# Design review: a minibinder against an Aeromicrobium AbiEi domain protein

The target was an AbiEi antitoxin C-terminal domain-containing protein from Aeromicrobium, and the sequence used may represent one domain of it.

Target sequence: MTRVPLDMTQAPLRTVRPKDLAEIYANPRAEIARMVEQGAVTRLAYGYFIVTPDDQGDGWKPTIETAAAGIAAAIFGQRNMVLMGVTAARVHLAIPRAIGVAVIAAPRQHRPVKLEDGGKVRFVARDVDGLDARLETLETGQALVTTPEQTLLDLAKRPDLGDLATEAHAAVRNLAGRADWEKLTRLAHRQRARAALEQIEALR

Starting minibinder, 79 residues: FDVDAEDRAKTRSFGLYDFDSVLARARSGSAEALEFLERMYEGLRRNNPEFRRSLWLRALFEFGIREGRRARRRAARRR

The two are predicted to dock like this:
Amino acid sequence: MTRVPLDMTQAPLRTVRPKDLAEIYANPRAEIARMVEQGAVTRLAYGYFIVTPDDQGDGWKPTIETAAAGIAAAIFGQRNMVLMGVTAARVHLAIPRAIGVAVIAAPRQHRPVKLEDGGKVRFVARDVDGLDARLETLETGQALVTTPEQTLLDLAKRPDLGDLATEAHAAVRNLAGRADWEKLTRLAHRQRARAALEQIEALR
Amino acid sequence: FDVDAEDRAKTRSFGLYDFDSVLARARSGSAEALEFLERMYEGLRRNNPEFRRSLWLRALFEFGIREGRRARRRAARRR
């Protein structure tokens, strides 16, 4: 017997809100609560739930980037959100330890979402289609993540955005060592981010 | 990795009626499917403004190409 319905396993990044199940359940919250007790579903935040991966137990703790990507996909759709800033830096392995803030580029403002474990997800309204980003594999599927070059510019311009300025500066140094500098220069020119580029160059 | 109905509709508007199949074959290591994705991506990127405006569609093709190249490298190492 399948422990969760296909509607949940086929949801973008396996993440749902109770209202996303209204067509199959009269009381989605009660059904989700049962699945959480069974260890088949993990609560990310108030009103956001993710299917626990088949190779994990009921003690699974998703990474903050997995949690943030799932929440953003449930709100905006998988194609309309991009992991950025310190979150993208974590995906690129430029911040080696867990962090308590995730930053998501989205097409419109949304208030921060407080995570079950005490962290939070912040949203930045921007032109998503204009970002330099690619699909990266997370624990629960693929999400758009800013490239190392776009991440560099974003971190240099707003190192405080994820409440982790020291980590942001360290990540800039790490990413600068492996960036495509011609691409970075073209992005900086197109985005009118010359000051950010000069700051990145000074840190090499 | 899921190709949804919106993705299928958009790729059909570009003249690609079996994108799901091509993507799956490339990810399984087909050199022919990979070459097709590469040529289609290059042509769309060069000649189709709607494609260029969509981060998601560009990222989808780029991911398929990257996965296909990875699958080809894995097959080569087994021999």

The site on the target combined strand residues (Ala133, Arg134, Leu135, Thr137, Gln142 and Leu144), helical residues (Val128 and Asp129) and loop residues (Gln78, Arg79, Val82 and Leu131). The starting binder met it with helix 5 and with its N-terminal loop and helix 1. All structures were modelled, and the effect of each change on binding was computed rather than measured.

## The scaffold behind the interface

Candidate 1 made the changes D18E in helix 2 and R45L in helix 3, where neither original residue had a stable contact with the target. It was a better predicted binder than the starting design. The new residues made no stable contact either, so the contacts did not explain the gain. Both changes were carried forward in the best design so far.

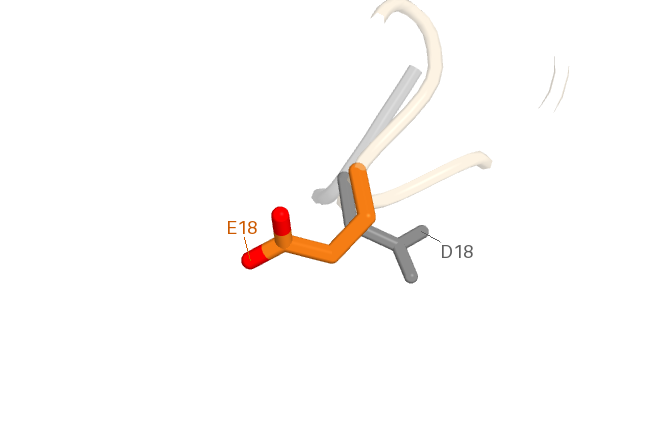
The binder's D18E change, with the old side chain gray and the new one orange; target residues, blue in other close-ups, are too distant to be drawn. Here and below, any dashes link polar atoms that lie close in one sampled model; the text goes by what most predictions agree on, which may be fewer bonds.

## The Leu135 surface and the charges around Arg79

Candidate 2 combined E6F and F63Y. The binder's Glu6 had formed a salt bridge with target Arg79, while Phe63 had rested against target Leu135 and Gln142. The pair was expected to reduce affinity sharply, and no reliable binding arrangement emerged. An aromatic ring in place of an acid, or a hydroxyl added near a hydrophobic surface, could have been responsible.

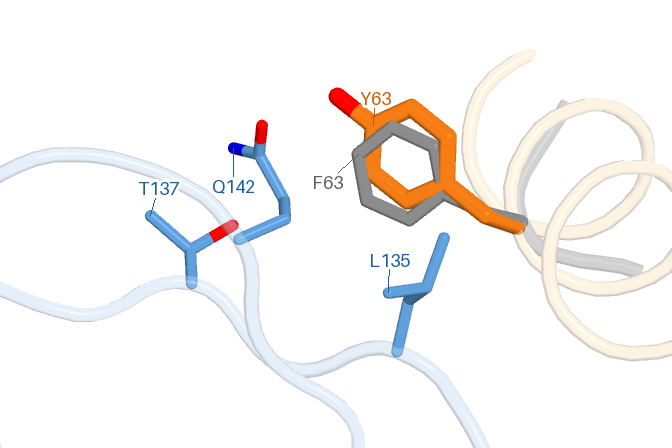
F63Y superimposed on the earlier design's pose, beside target Leu135, Thr137 and Gln142.

In candidate 3, F1Y altered a ring that lay against target Leu135 and Gln142. R66V replaced an arginine that hydrogen-bonded to the Leu135 backbone while sitting near the target's like-charged Arg134. The result was far inferior by the score, and the binder's placement was uncertain. Valine's side chain cannot supply that hydrogen bond, which may have outweighed any relief from repulsion, although Tyr1 could also have contributed.

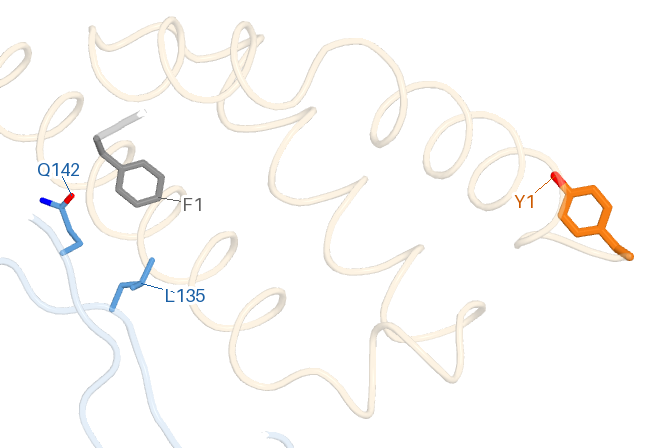
F1Y overlaid on the earlier design's pose, with target Leu135 and Gln142.

Candidate 4 carried D4N, L55T and E62Q. The binder's Asp4 had paired with target Arg79, and Glu62 had only grazed target Ala133. Leu55 had nestled among target Val128, Asp129, Ala133 and Leu144, with a backbone hydrogen bond to Asp129. This was a much poorer predicted binder. Thr55 hydrogen-bonded to the Val128 and Asp129 backbones but retained packing only with Leu144. Asn4 lost the salt bridge, and Gln62 stayed peripheral. Elsewhere, the binder's Ala59 gained contact with Arg134 and its Phe1 left Leu135. The added hydrogen bonding probably could not repay the lost packing and charge pairing.

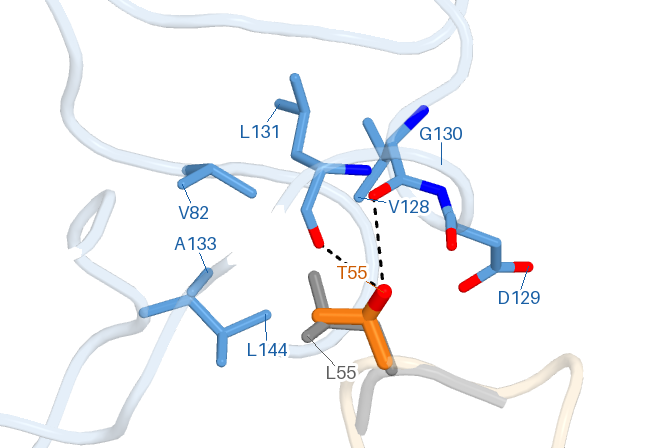
L55T among target residues including Val128, Asp129, Ala133 and Leu144.

Candidate 5 introduced E6M and F63M, replacing an acidic partner of target Arg79 and a ring on target Leu135 and Gln142. Predicted affinity was essentially unchanged, and the changes were not adopted. Met63 kept the ring's partners, whereas Met6 had no stable contact. The binder's Ala59 and Leu60 settled against Arg134 and Leu135 respectively, and its Phe1 lost both Leu135 and Gln142. This suggested that a flexible hydrophobic residue could serve at position 63 and that the Glu6 salt bridge was dispensable, though gains and losses may have cancelled.

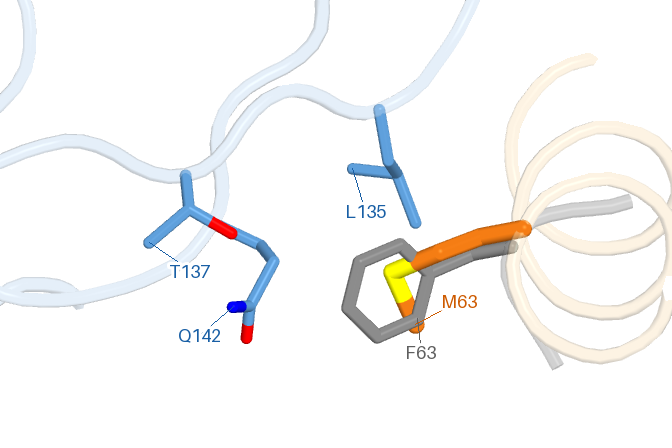
F63M next to target Leu135, Thr137 and Gln142.

D7G and S54T made up candidate 6. The binder's Asp7 had formed a salt bridge with target Arg79, and Ser54 had brushed target Asp129. By the score, this candidate was greatly inferior, and it had no dependable bound structure. Glycine removed the charge and may also have loosened helix 1, but its effect could not be separated from that of Thr54.

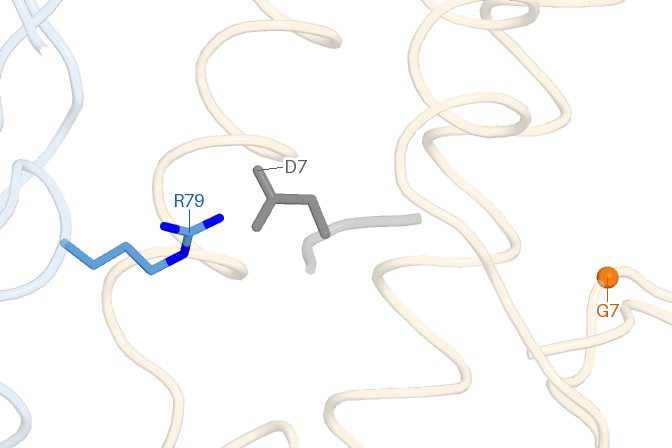
D7G placed on the earlier design's pose, near target Arg79.

Candidate 7 paired F1M with E6W, at positions that had contacted target Leu135 and Gln142, and target Arg79, respectively. A large reduction in affinity was expected. The complex was too uncertain for contacts to be read. Since methionine had been tolerated at position 6 in candidate 5, aromatic bulk there or the change at position 1 seemed a likelier cause than the lost charge alone.

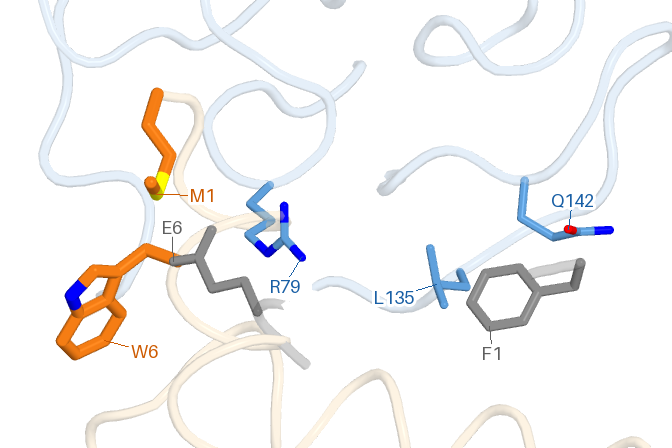
F1M and E6W superimposed on the earlier design's pose, with target Arg79, Leu135 and Gln142.

## Helix 5 along the target's strands

Candidate 8 brought together D4N, A59S and R66K. In the best design so far, Asp4 paired with target Arg79, Ala59 lightly touched target Arg134, Leu135 and Leu144, and Arg66 bonded to the Leu135 backbone. The candidate was a poorer predicted binder. Ser59 sat against Leu135, but Asn4 scarcely reached Arg79 and Lys66 had no stable partner. The lost polar interactions offered a plausible reason, with lysine preserving arginine's charge but apparently not its hydrogen-bonding geometry.

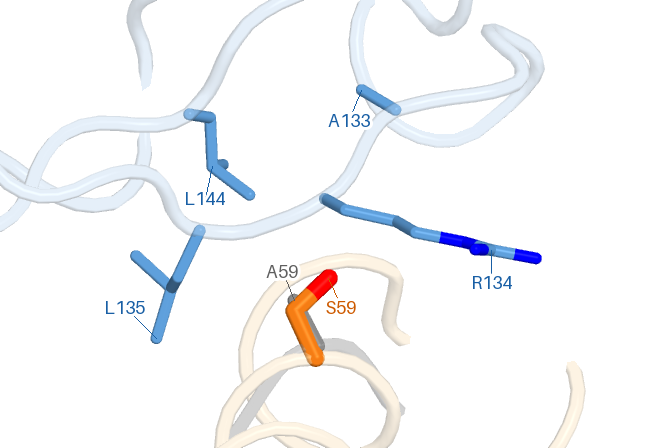
A59S facing target Ala133, Arg134, Leu135 and Leu144.

Candidate 9 contained L55H, L60I and R66K. The binder's Leu55 had occupied the patch around target Val128 and Leu144, Leu60 had skimmed target Leu135, and Arg66 had bonded to that residue's backbone. These changes were expected to reduce affinity greatly. His55 hydrogen-bonded to Asp129 and to the Arg79 and Val128 backbones, keeping much of the packing but losing Ala133. Ile60 remained marginal, Lys66 only grazed target Glu136, and the binder's Glu6 stopped packing against Arg79. As with threonine, extra hydrogen bonds at position 55 did not appear to offset the losses.

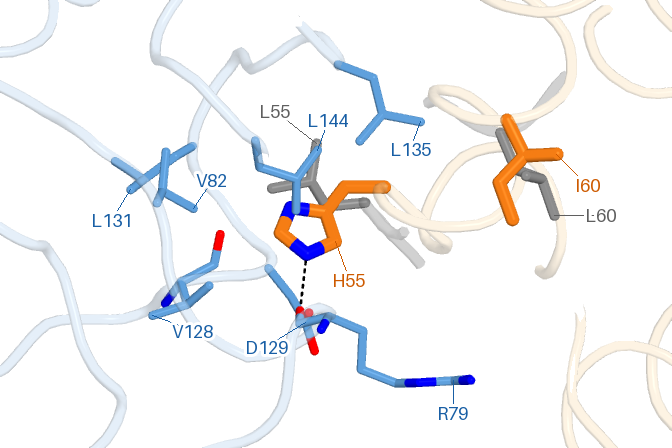
L55H and L60I with target residues including Arg79, Val128, Asp129, Leu135 and Leu144.

In candidate 10, S54G, A59I and E62N each replaced a residue in light contact: Ser54 with target Asp129, Ala59 with target Arg134, Leu135 and Leu144, and Glu62 with target Ala133. It proved far inferior by the score and could not be placed reliably. Isoleucine may have been too bulky where helix 5 approached the strands, though the other changes remained possible causes.

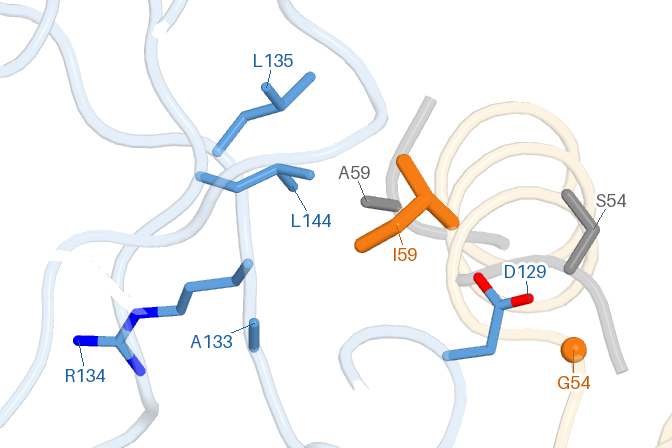
A59I and S54G beside target Asp129, Ala133, Arg134, Leu135 and Leu144.

Candidate 11 joined F1W to A59I, enlarging both the ring on target Leu135 and Gln142 and the alanine facing the strands. It was a much poorer predicted binder, with no trustworthy pose. The shared A59I change fitted the idea of crowding at position 59, but it was never tested alone.

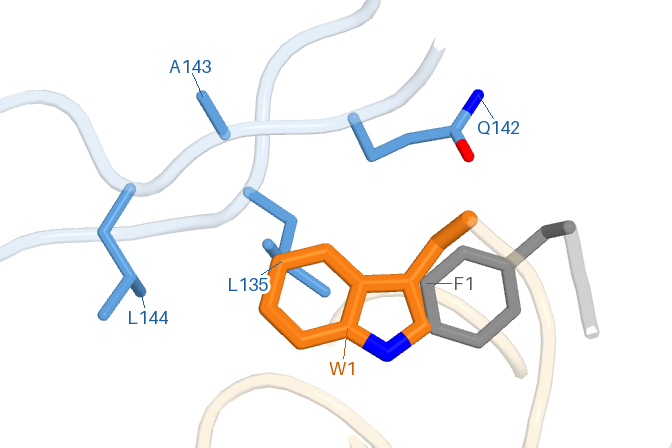
F1W overlaid on the earlier design's pose, near target Leu135, Gln142, Ala143 and Leu144.

Candidate 12 applied L60I and R66M around target Leu135, which Leu60 had touched lightly and Arg66 had hydrogen-bonded. Expected affinity fell steeply, and the bound arrangement was unresolved. Methionine's side chain cannot donate a hydrogen bond, so the loss of Arg66 was a reasonable explanation, although the branched Ile60 might also have disturbed the helix.

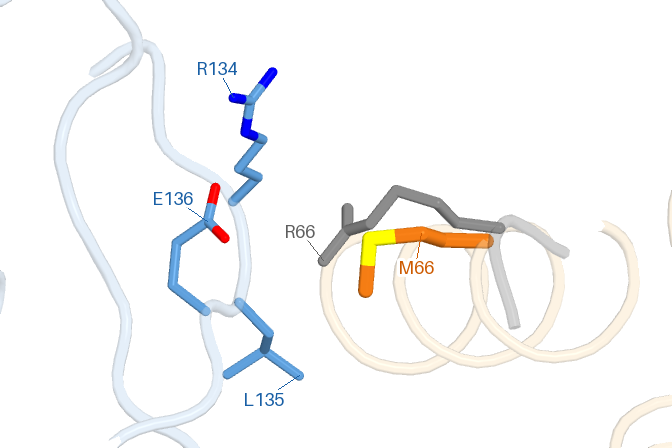
R66M set on the earlier design's pose, alongside target Arg134, Leu135 and Glu136.

## The patch around Val128 and Leu144

Candidate 13 comprised F1H, E6M and L55V. Phe1 had contacted target Leu135 and Gln142, Glu6 had paired with target Arg79, and Leu55 had reached target Val128, Asp129, Ala133 and Leu144. The combination was far inferior by the score and yielded no credible complex. Valine may have been too short to span the patch, with His1 as another possible cost.

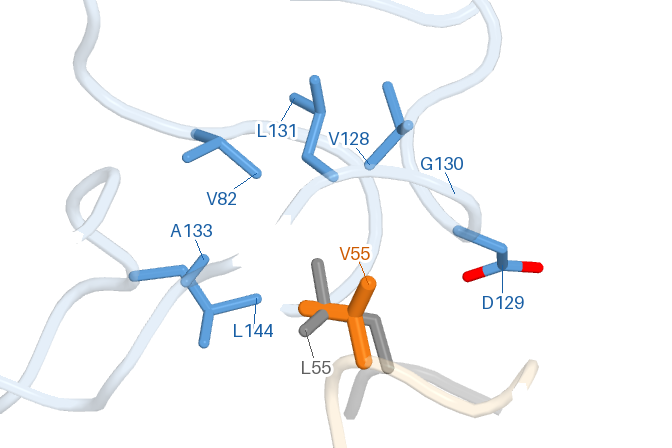
L55V amid target residues including Val82, Val128, Ala133 and Leu144.

Candidate 14 coupled R53H, at a residue just touching target Asp129, with L55M in the same patch. The changes were expected to reduce affinity. His53 stayed in faint contact with Asp129. Met55 lay against target Val82, Val128 and Ala133, but lacked leucine's contacts with Leu144 and Asp129, including the backbone hydrogen bond. The decline was milder than in the other candidates altered at position 55, perhaps because methionine remained long and nonpolar.

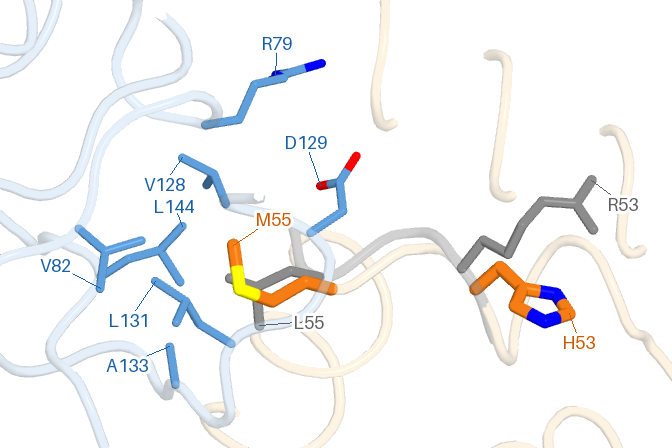
L55M and R53H with target residues including Val82, Val128, Asp129, Ala133 and Leu144.

W56Y and A59N formed candidate 15. The binder's Trp56 had spanned target Gln78, Arg79, Leu135 and Leu144, while Ala59 had lightly met the strands. This was a far poorer predicted binder. Yet Tyr56 kept the same partners, and Asn59 hydrogen-bonded to the Ala133 and Leu135 backbones while pressing against Arg134, Leu135 and Leu144. Elsewhere in the binder, Asp4 lost its salt bridge, Leu55 lost Val128, and Lys10 came near the like-charged Arg79. A larger residue at 59 or a smaller ring at 56 may have shifted the binder at the expense of established contacts.

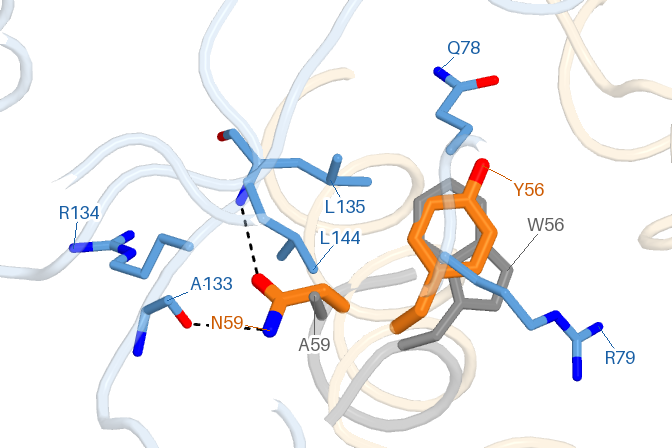
W56Y and A59N against target Gln78, Arg79, Ala133, Arg134, Leu135 and Leu144.

## Positions outside the contact face

Candidate 16 placed Y17T in a loop and G64L and A76R in helix 5. None of the original residues had a stable target contact. Together the changes were expected to enhance affinity, and all were kept. The new residues also stayed off the target, while the binder's Arg66 gained packing with Arg134, its Phe1 left Leu135, and its Glu6 retained only the salt bridge to Arg79. These shifts did not clearly explain the gain. Replacing glycine with leucine may have steadied helix 5, but no single change could be credited.

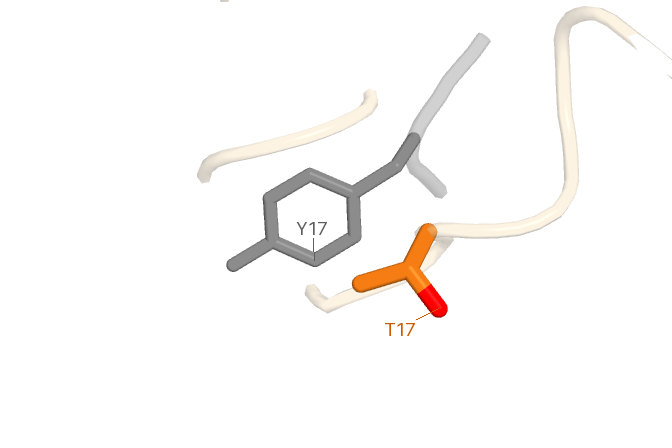
The binder's Y17T change, with no target residue near enough to be drawn.

## What the target wants from a binder

Candidate 16 was the best design overall, carrying Y17T, D18E, R45L, G64L and A76R. It was a far better predicted binder than the starting design, and its interface was modelled with confidence.

Final sequence: FDVDAEDRAKTRSFGLTEFDSVLARARSGSAEALEFLERMYEGLLRNNPEFRRSLWLRALFEFLIREGRRARRRARRRR

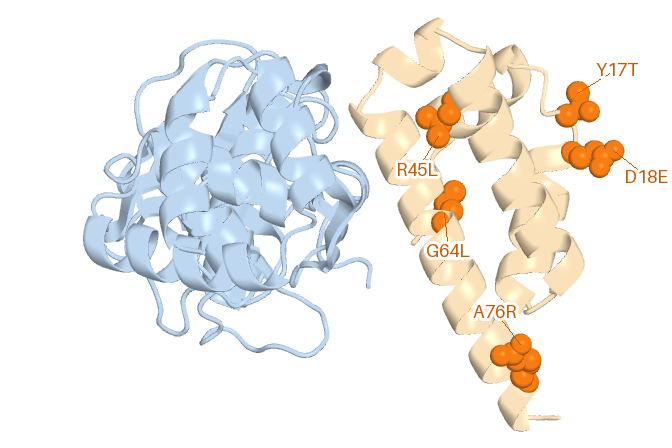
The final complex, with the target pale blue, the binder pale orange and the side chains that differ from the start as orange spheres.

The predictions favored a hydrophobic face on helix 5: leucine at 55 for the target's Val128 and Leu144 patch, tryptophan at 56 between Arg79 and Leu135, a small residue at 59, and phenylalanine or possibly methionine at 63 over Leu135 and Gln142. Around that face, they favored arginine at 66 for the target's Leu135 backbone, aspartates at 4 and 7 for its Arg79, and phenylalanine at 1, although that ring's contacts varied. The acid at 6 appeared less important.

The predictions argued against polar or shorter residues at 55, bulk at 59, aromatic rings at 6 and replacement of Arg66. Each caution was inferred from changes made in groups. Predicted gains came only from candidates that preserved the contact residues and altered the surrounding scaffold.